Scientist: The target is ribosome maturation factor RimP from Lactobacillaceae: MAQAKNQALLDILEPIIADQGLLLWDLNIKQVGGQKTVEVLVDLPEHQNISMAQITEFTQAVNEALDSAEVDPVPGEYMLDIASPGMDRSLALPWHFAWAKDGDLAVTLALFAAKDGQKKWTGEITDLRDTGLTLQTDQEKLEVNFDEIAKAIVAVQF

The starting nanobody, numbered sequentially along its chain, is: QVQLVESGGGSVQAGGSLRLSCAASGKTYSIYAMGWFRQAPGKEREGVAALSIDLGSTYYADSVKGRFTVSLDNAKNTVYLQMNSLKPEDTALYYCAADASDSMDFDLFDDDLYWGQGTQVTVSA

This is the structural model for those sequences.
């Protein structure tokens, strides 16, 4: 889900992320069943996977920083949910697509409307532009604008 | 499961405006895209507008581009369709639809959509 930035929260998180050598994947403040939830997705740089111990350490540091903040960046009661992006890593921000391309990762795109009879396309990103991307499948190149994409994930290769 | 309830339909004269709402309930966090379809009598159902939950991207059919706007209110789990400069050819039953990942299986892009029951829009000359 696209999320407006909360700069006050980012100002608290970014020093901790830098200190612990982490990568902030995404930050979402959302309502789930009437419960305000702050979702922080973190990983390691350079396509490395964050461990549960690292997530735990980060969570403790974040809780301490939020408890000590003079101004509460997220007013009211909320649940803090800190996790890694997971196996079905969703690509939501422009830099996520650049990250996938940099890692030579295959991605799967679901489109709002079919192209050549297909809504679902899997391949590697060979060109990335402000308005879209080129996806190389095993058969052809697909030119796609971002406004045609309903969902994008890193594809699991077997 | 996801349930979708549309509202906001009605009758207007050409050139008028309507705002449709679609409230989602159930496992709404599993929804990755929502959109609007319409079906006029004797015609096939067609896509009108859609919005990606993750990417924020929007899609519009050529026939409505520039006149209709799709938007999302996360606090209410509600997607809207603002319909401006309505024409008699916009008369149809409008359906809200959601595309969701319901399971942990390997096919994340299931073509089965959740559908609302529809809301009627009638535009008179």
């Amino acid at each position: 889900m696209a999320q407006a930035k909360n700069q006050a929260l980012l100002d608290i998180l970014e020093p901790i992320i830098a200190d612990q050598g982490l990568l902030l994947w995404d930050l979402n403040i959302k309502q789930v069943g009437g419960q305000k939830t702050v979702e922080v997705l973190v990983d390691l740089p350079e396509h490395q996977n964050i461990s549960m111990a690292q997530i735990t350490e980060f969570t403790q540091a974040v809780n301490e920083a939020l408890d000590s903040a003079e101004v509460d960046p997220v007013p009211g009661e909320y649940m803090l949910d800190i996790a890694s992006p997971g196996m079905d890593r969703s690509l939501a921000l422009p830099w996520h697509f650049a990250w996938a391309k940099d890692g030579d990762l295959a991605v799967t795109l679901a489109l709002f409307a079919a192209k050549d009879g297909q809504k679902k396309w899997t391949g590697e990103i060979t060109d990335l532009r402000d308005t879209g991307l080129t996806l190389q499948t095993d058969q052809e190149k697909l030119e796609v604008n971002f406004d045609e994409i309903a969902k994008a994930i890193v594809a699991v290769q077997f | 499961q996801v349930q979708l309830v549309e509202s906001g339909g009605g009758s207007v004269q050409a050139g008028g405006s309507l705002r449709l709402s679609c409230a989602a309930s159930g496992k709404t966090y599993s929804i990755y895209a929502m959109g609007w379809f319409r079906q006029a009598p004797g015609k096939e159902r067609e896509g009108v507008a859609a919005l990606s939950i993750d990417l924020g991207s929007t899609y519009y059919a050529d026939s409505v581009k520039g006149r209709f706007t799709v938007s999302l209110d996360n606090a209410k789990n509600t997607v809207y369709l603002q319909m401006n400069s309505l024409k008699p050819e916009d008369t149809a039953l409008y359906y809200c639809a959601a595309d969701a990942s319901d399971s942990m299986d390997f096919d994340l892009f299931d073509d089965d959509l959740y559908w609302g029951q529809g809301t009627q829009v009638t535009v008179s000359a």

Colleague: All structures and effects here are computational predictions for the binding interface, not measurements.

Scientist: Would you expect Asp107Glu in CDR3 to destabilise the complex?

Colleague: No, predicted stability stays about the same. Either acidic side chain only grazes target Lys120, so the extra length adds little. The parent sequence keeps Asp107.

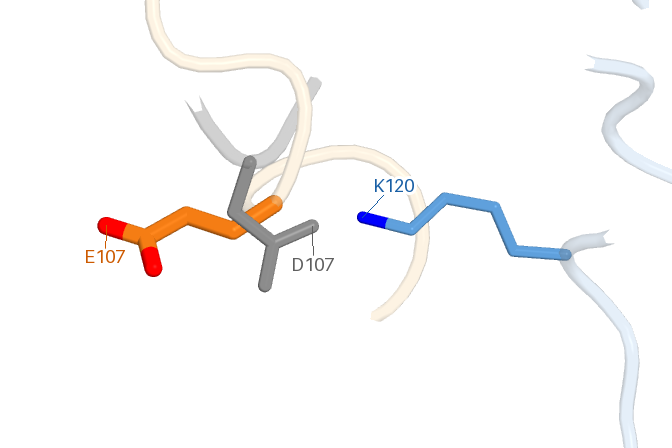
Asp107Glu beside target Lys120, with the old side chain gray, the new one orange and target residues blue. Only one of the repeated predictions is pictured each time, with dashes for its possible hydrogen bonds; the description keeps to bonds found in a majority of the models.

Scientist: Are Ala50Gly and Leu55Ile, both in CDR2, affinity-enhancing or affinity-reducing?

Colleague: Expected to be enhancing, and this variant becomes the parent sequence. Position 50 largely gives up its packing on target Phe112. Ile55 keeps target Ile149 but trades Ala92 and Phe97 for Lys151, while binder Tyr29 gains target Val32. The binder may settle differently, but neither mutation can be credited alone.

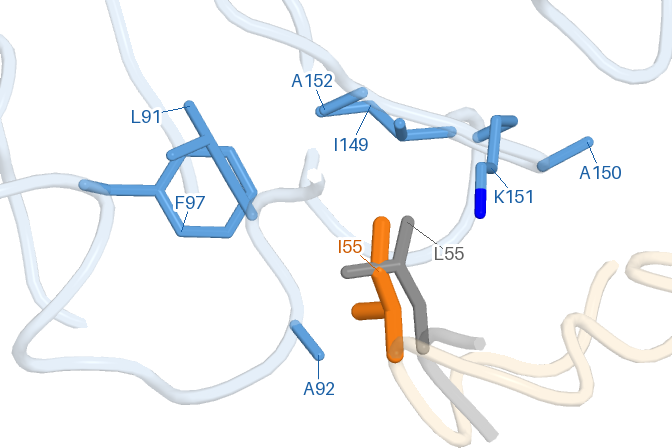
Leu55Ile among target Ala92, Phe97, Ile149 and Lys151.

Scientist: If CDR2 carried Asp54Thr and Ser57Thr, would binding get stronger?

Colleague: No, it is predicted to weaken. Neutral Thr54 loses the aspartate's salt bridge to target Lys151. Thr57 keeps the serine's hydrogen bond to the target Ile149 backbone and adds packing on Phe146, so the lost charge seems the likelier cause.

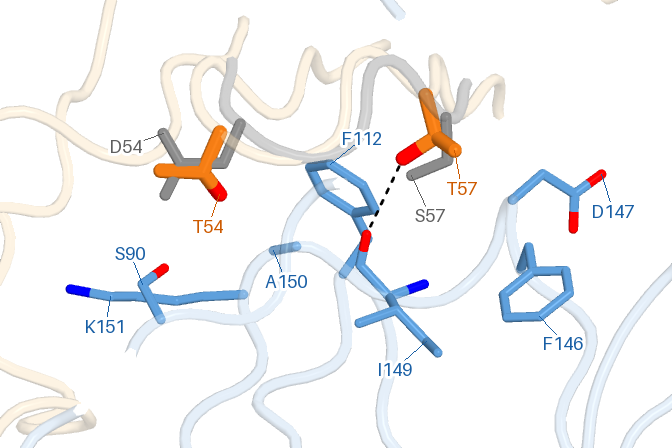
Asp54Thr and Ser57Thr near target Phe146, Ile149 and Lys151.

Scientist: What do Tyr32Pro in CDR1 and Ile55Leu do to the interaction?

Colleague: They loosen it greatly in the prediction, leaving no reliable binding arrangement. Both original residues pack on target Lys151. The starting design accommodates Leu55, so I suspect the proline, which removes an aromatic ring and constrains the backbone.

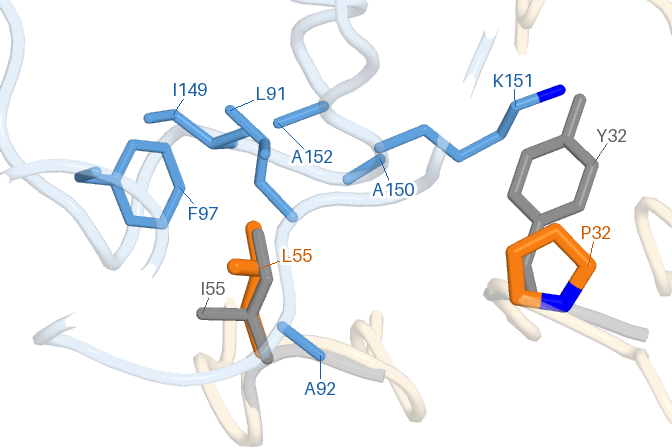
Tyr32Pro and Ile55Leu with target Ile149, Ala150 and Lys151.

Scientist: Does binding rise after Ser52Gln in CDR2 and Phe109Trp in CDR3?

Colleague: No, predicted binding falls sharply, and the binder cannot be placed with confidence. Ser52 lies against target Ala150 and hydrogen-bonds to its backbone, where glutamine may be too long. Phe109 has no stable contact in this parent sequence, though a larger ring could also interfere.

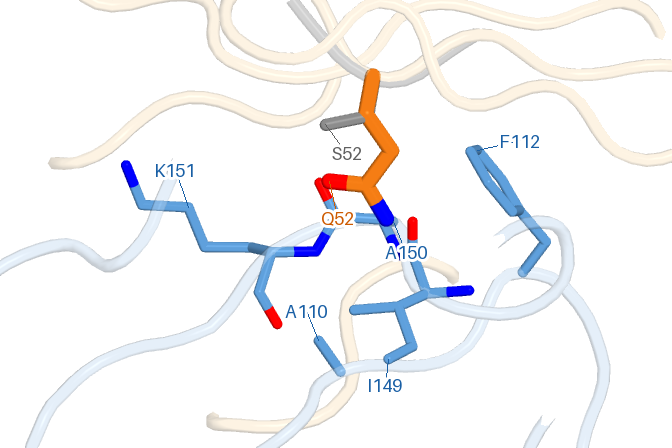
Ser52Gln overlaid on the parent's pose near target Phe112 and Ala150.

Scientist: Which direction does binding move with Gly50Gln and Ser57Thr?

Colleague: Steeply downward, by prediction, with no convincing docked structure. Thr57 keeps its backbone hydrogen bond in the earlier variant, which casts suspicion on Gln50. Glycine just brushes target Phe112, and there may be no room for a long side chain.

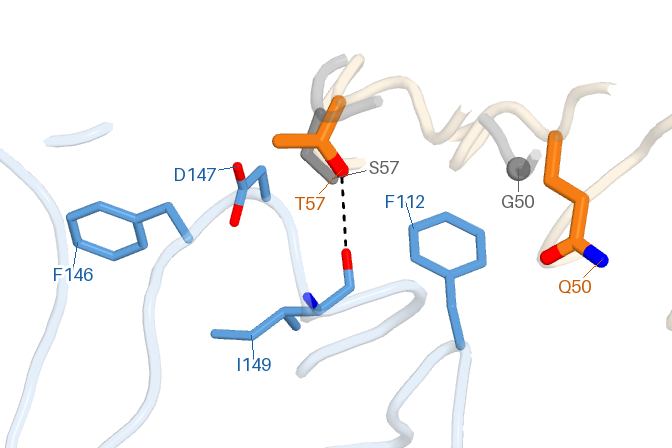
Gly50Gln and Ser57Thr near target Phe112, Asp147 and Ile149.

Scientist: Would you expect Tyr29Pro and Tyr32Asn in CDR1 to destabilise the complex?

Colleague: Yes, it is likely destabilised. Pro29 loses the tyrosine's packing on target Val32. Asn32 still meets target Lys151, but binder Asp54 loses its salt bridge to that lysine. Perhaps the tyrosines help hold that pair in position.

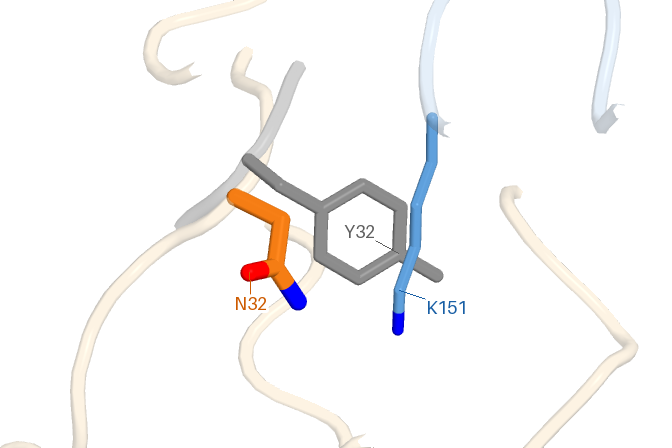
Tyr32Asn beside target Lys151.

Scientist: Is Asp110Trp in CDR3 affinity-enhancing or affinity-reducing?

Colleague: Expected to be enhancing, and it joins the parent sequence. The aspartate has no lasting target contact, whereas tryptophan packs on target Phe112 and Lys119 and hydrogen-bonds to the Phe112 backbone. Its broad ring plausibly suits both the phenyl group and the lysine's hydrocarbon stem.

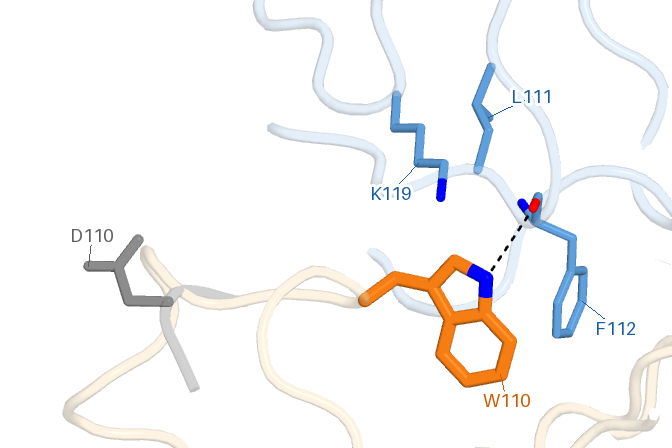
Asp110Trp near target Leu111, Phe112 and Lys119, with the old binder overlaid on the new pose.

Scientist: If the binder carried Tyr32Leu and Ser57Arg, would binding get stronger?

Colleague: No, it is predicted to be much weaker, with no dependable placement. The variant removes the ring against target Lys151 and puts a long side chain where serine sits against target Asp147 and the Ile149 backbone. Either could be responsible, and the nearby negative charge does not rescue the arginine variant.

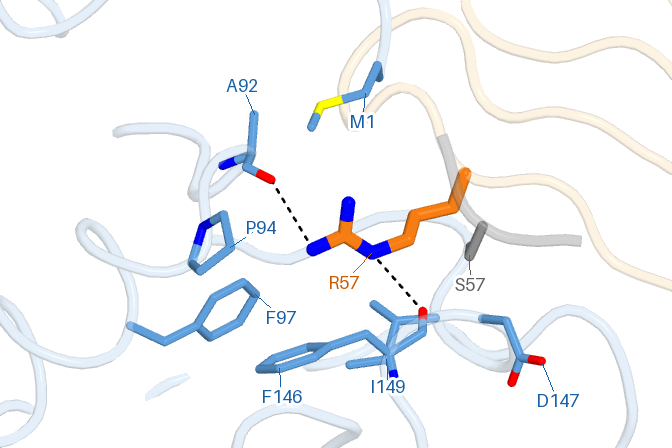
Ser57Arg near target Phe146, Asp147 and Ile149.

Scientist: What do Ser57Asn and Phe109His do to the interaction?

Colleague: They loosen it considerably in the model. Asn57 hydrogen-bonds to the target backbone at both Phe146 and Ile149, trading packing on Asp147 for Phe112. However, Phe109 now packs on target Ala110 and Lys151, and the more polar histidine loses both. Binder Trp110 also loses its packing on Phe112. The lost packing probably outweighs the extra hydrogen bond.

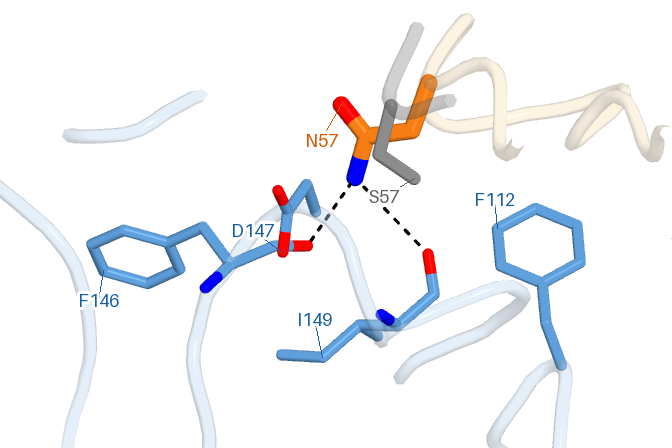
Ser57Asn near target Phe112, Phe146, Asp147 and Ile149.

Scientist: Does binding rise after Asp54Thr alone?

Colleague: No, predicted binding falls a long way. The salt bridge to target Lys151 disappears, and threonine only skims target Ala92, Ala150 and Lys151. New packing by binder Phe106 on target Leu109 and Ala110 does not compensate. This isolates position 54 and suggests its charge matters.

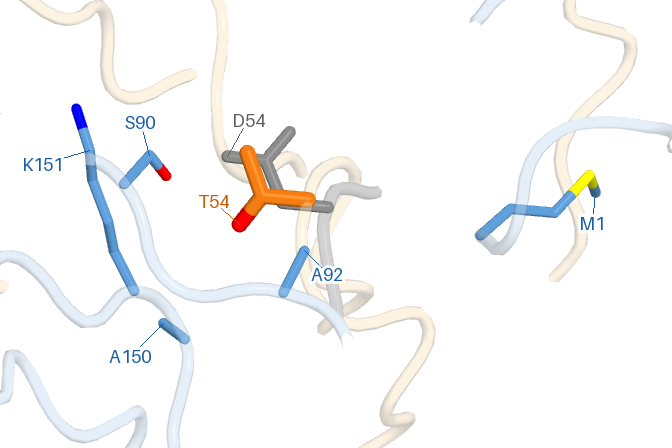
Asp54Thr near target Ala92, Ala150 and Lys151.

Scientist: Which direction does binding move with Tyr59Trp in CDR2 and Phe106Thr in CDR3?

Colleague: Upward, by prediction, and both enter the parent sequence. The larger Trp59 keeps target Phe112 and Ala113 and also reaches Glu148, while Thr106 still packs on target Ile153. Binder Ser57 gains a hydrogen bond to the target Phe146 backbone and binder Phe109 gains Ile153, though Ile55 leaves Lys151. Broader packing may explain the gain, which belongs to the pair.

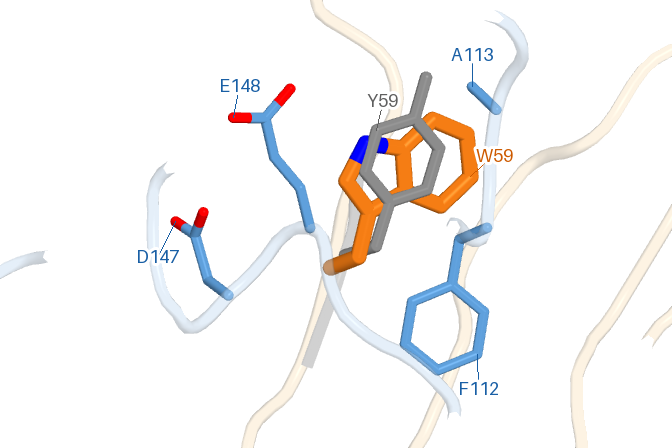
Tyr59Trp near target Phe112, Ala113 and Glu148.

Scientist: Would you expect Tyr29Phe and Ile55Gly to destabilise the complex?

Colleague: Yes, likely severely, and no trustworthy pose emerges. Phenylalanine retains the ring that meets target Val32, whereas glycine removes the whole side chain resting on target Ile149. That makes Gly55 the stronger suspect, though it is not tested alone.

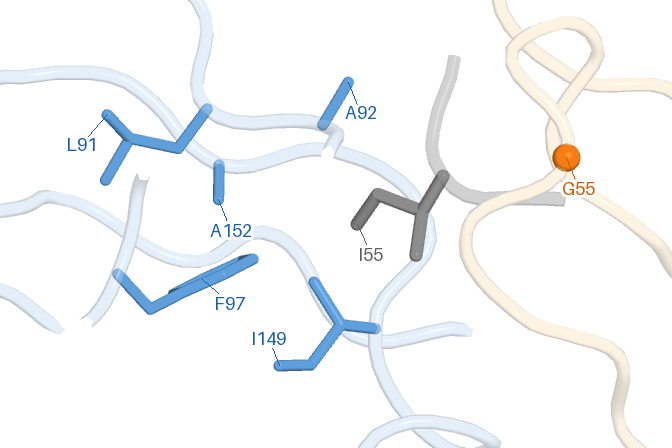
Ile55Gly overlaid on the parent's pose near target Ala92, Phe97 and Ile149.

Scientist: Is Asp54Leu affinity-enhancing or affinity-reducing?

Colleague: Expected to be strongly reducing. Leucine packs on target Ser90 and Ala92 but cannot form the salt bridge to Lys151. Binder Thr106 and Phe109 also lose target Ile153, although Leu108 picks it up. As with threonine, a neutral side chain seems a poor substitute for the charge.

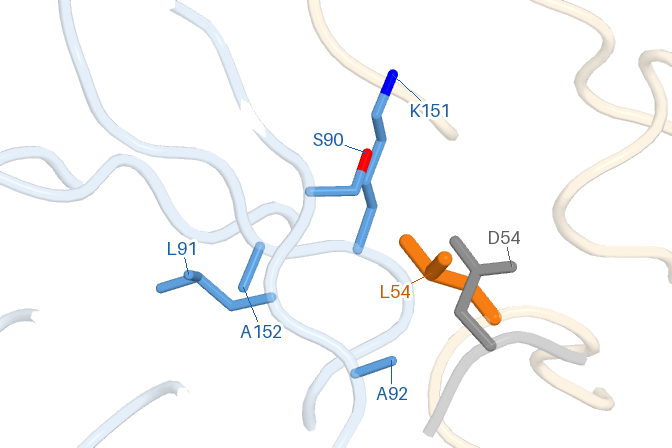
Asp54Leu near target Ser90, Ala92 and Lys151.

Scientist: If CDR2 carried Leu51Val and Thr58Asn, would binding get stronger?

Colleague: No, predicted binding stays about the same, so the parent sequence stands. Before and after, position 51 only brushes target Phe112 and position 58 only brushes target Asp147, leaving little to gain or lose.

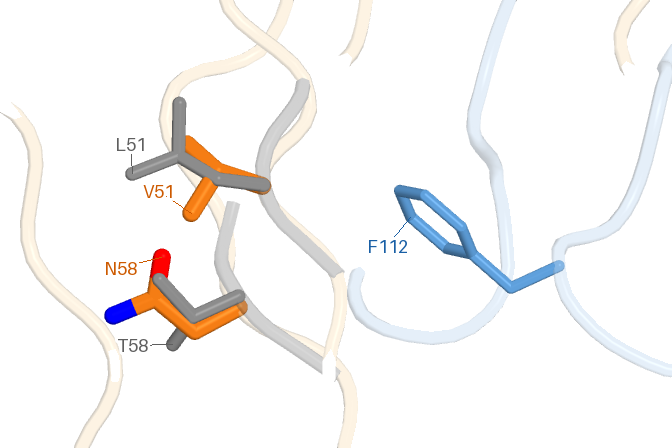
Leu51Val and Thr58Asn with target Phe112.

Scientist: Which design is best overall?

Colleague: The one carrying Ala50Gly, Leu55Ile, Tyr59Trp, Phe106Thr and Asp110Trp. It is predicted to bind far better than the start, with moderate confidence in its interface. Its sequence is: QVQLVESGGGSVQAGGSLRLSCAASGKTYSIYAMGWFRQAPGKEREGVAGLSIDIGSTWYADSVKGRFTVSLDNAKNTVYLQMNSLKPEDTALYYCAADASDSMDTDLFWDDLYWGQGTQVTVSA

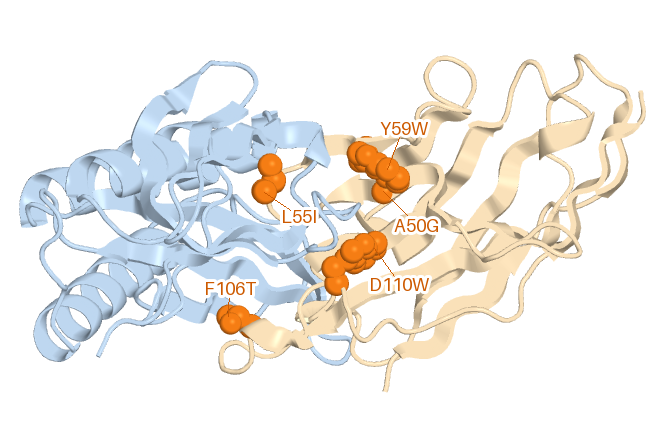
The final complex, with the target pale blue, the binder pale orange and side chains that differ from the start as orange spheres.

Scientist: So what does this target want from a binder?

Colleague: The predictions favor aspartate at binder position 54, paired with target Lys151, and aromatic Tyr32 and Phe109 packed against that lysine. Around target Phe112 they favor large rings, with Trp110 supported on its own and Trp59 as part of a pair. Small, polar Ser52 and Ser57 hydrogen-bond to the target backbone at Ala150 and Phe146. Ile55, Tyr29 and Thr106 supply packing on target Ile149, Val32 and Ile153, respectively.

The clearest thing to avoid is a neutral residue at 54. On weaker evidence from paired mutations, the predictions also disfavor long side chains at 50, 52 and 57, proline at 29 or 32, glycine at 55, and replacing the rings at 32 or 109.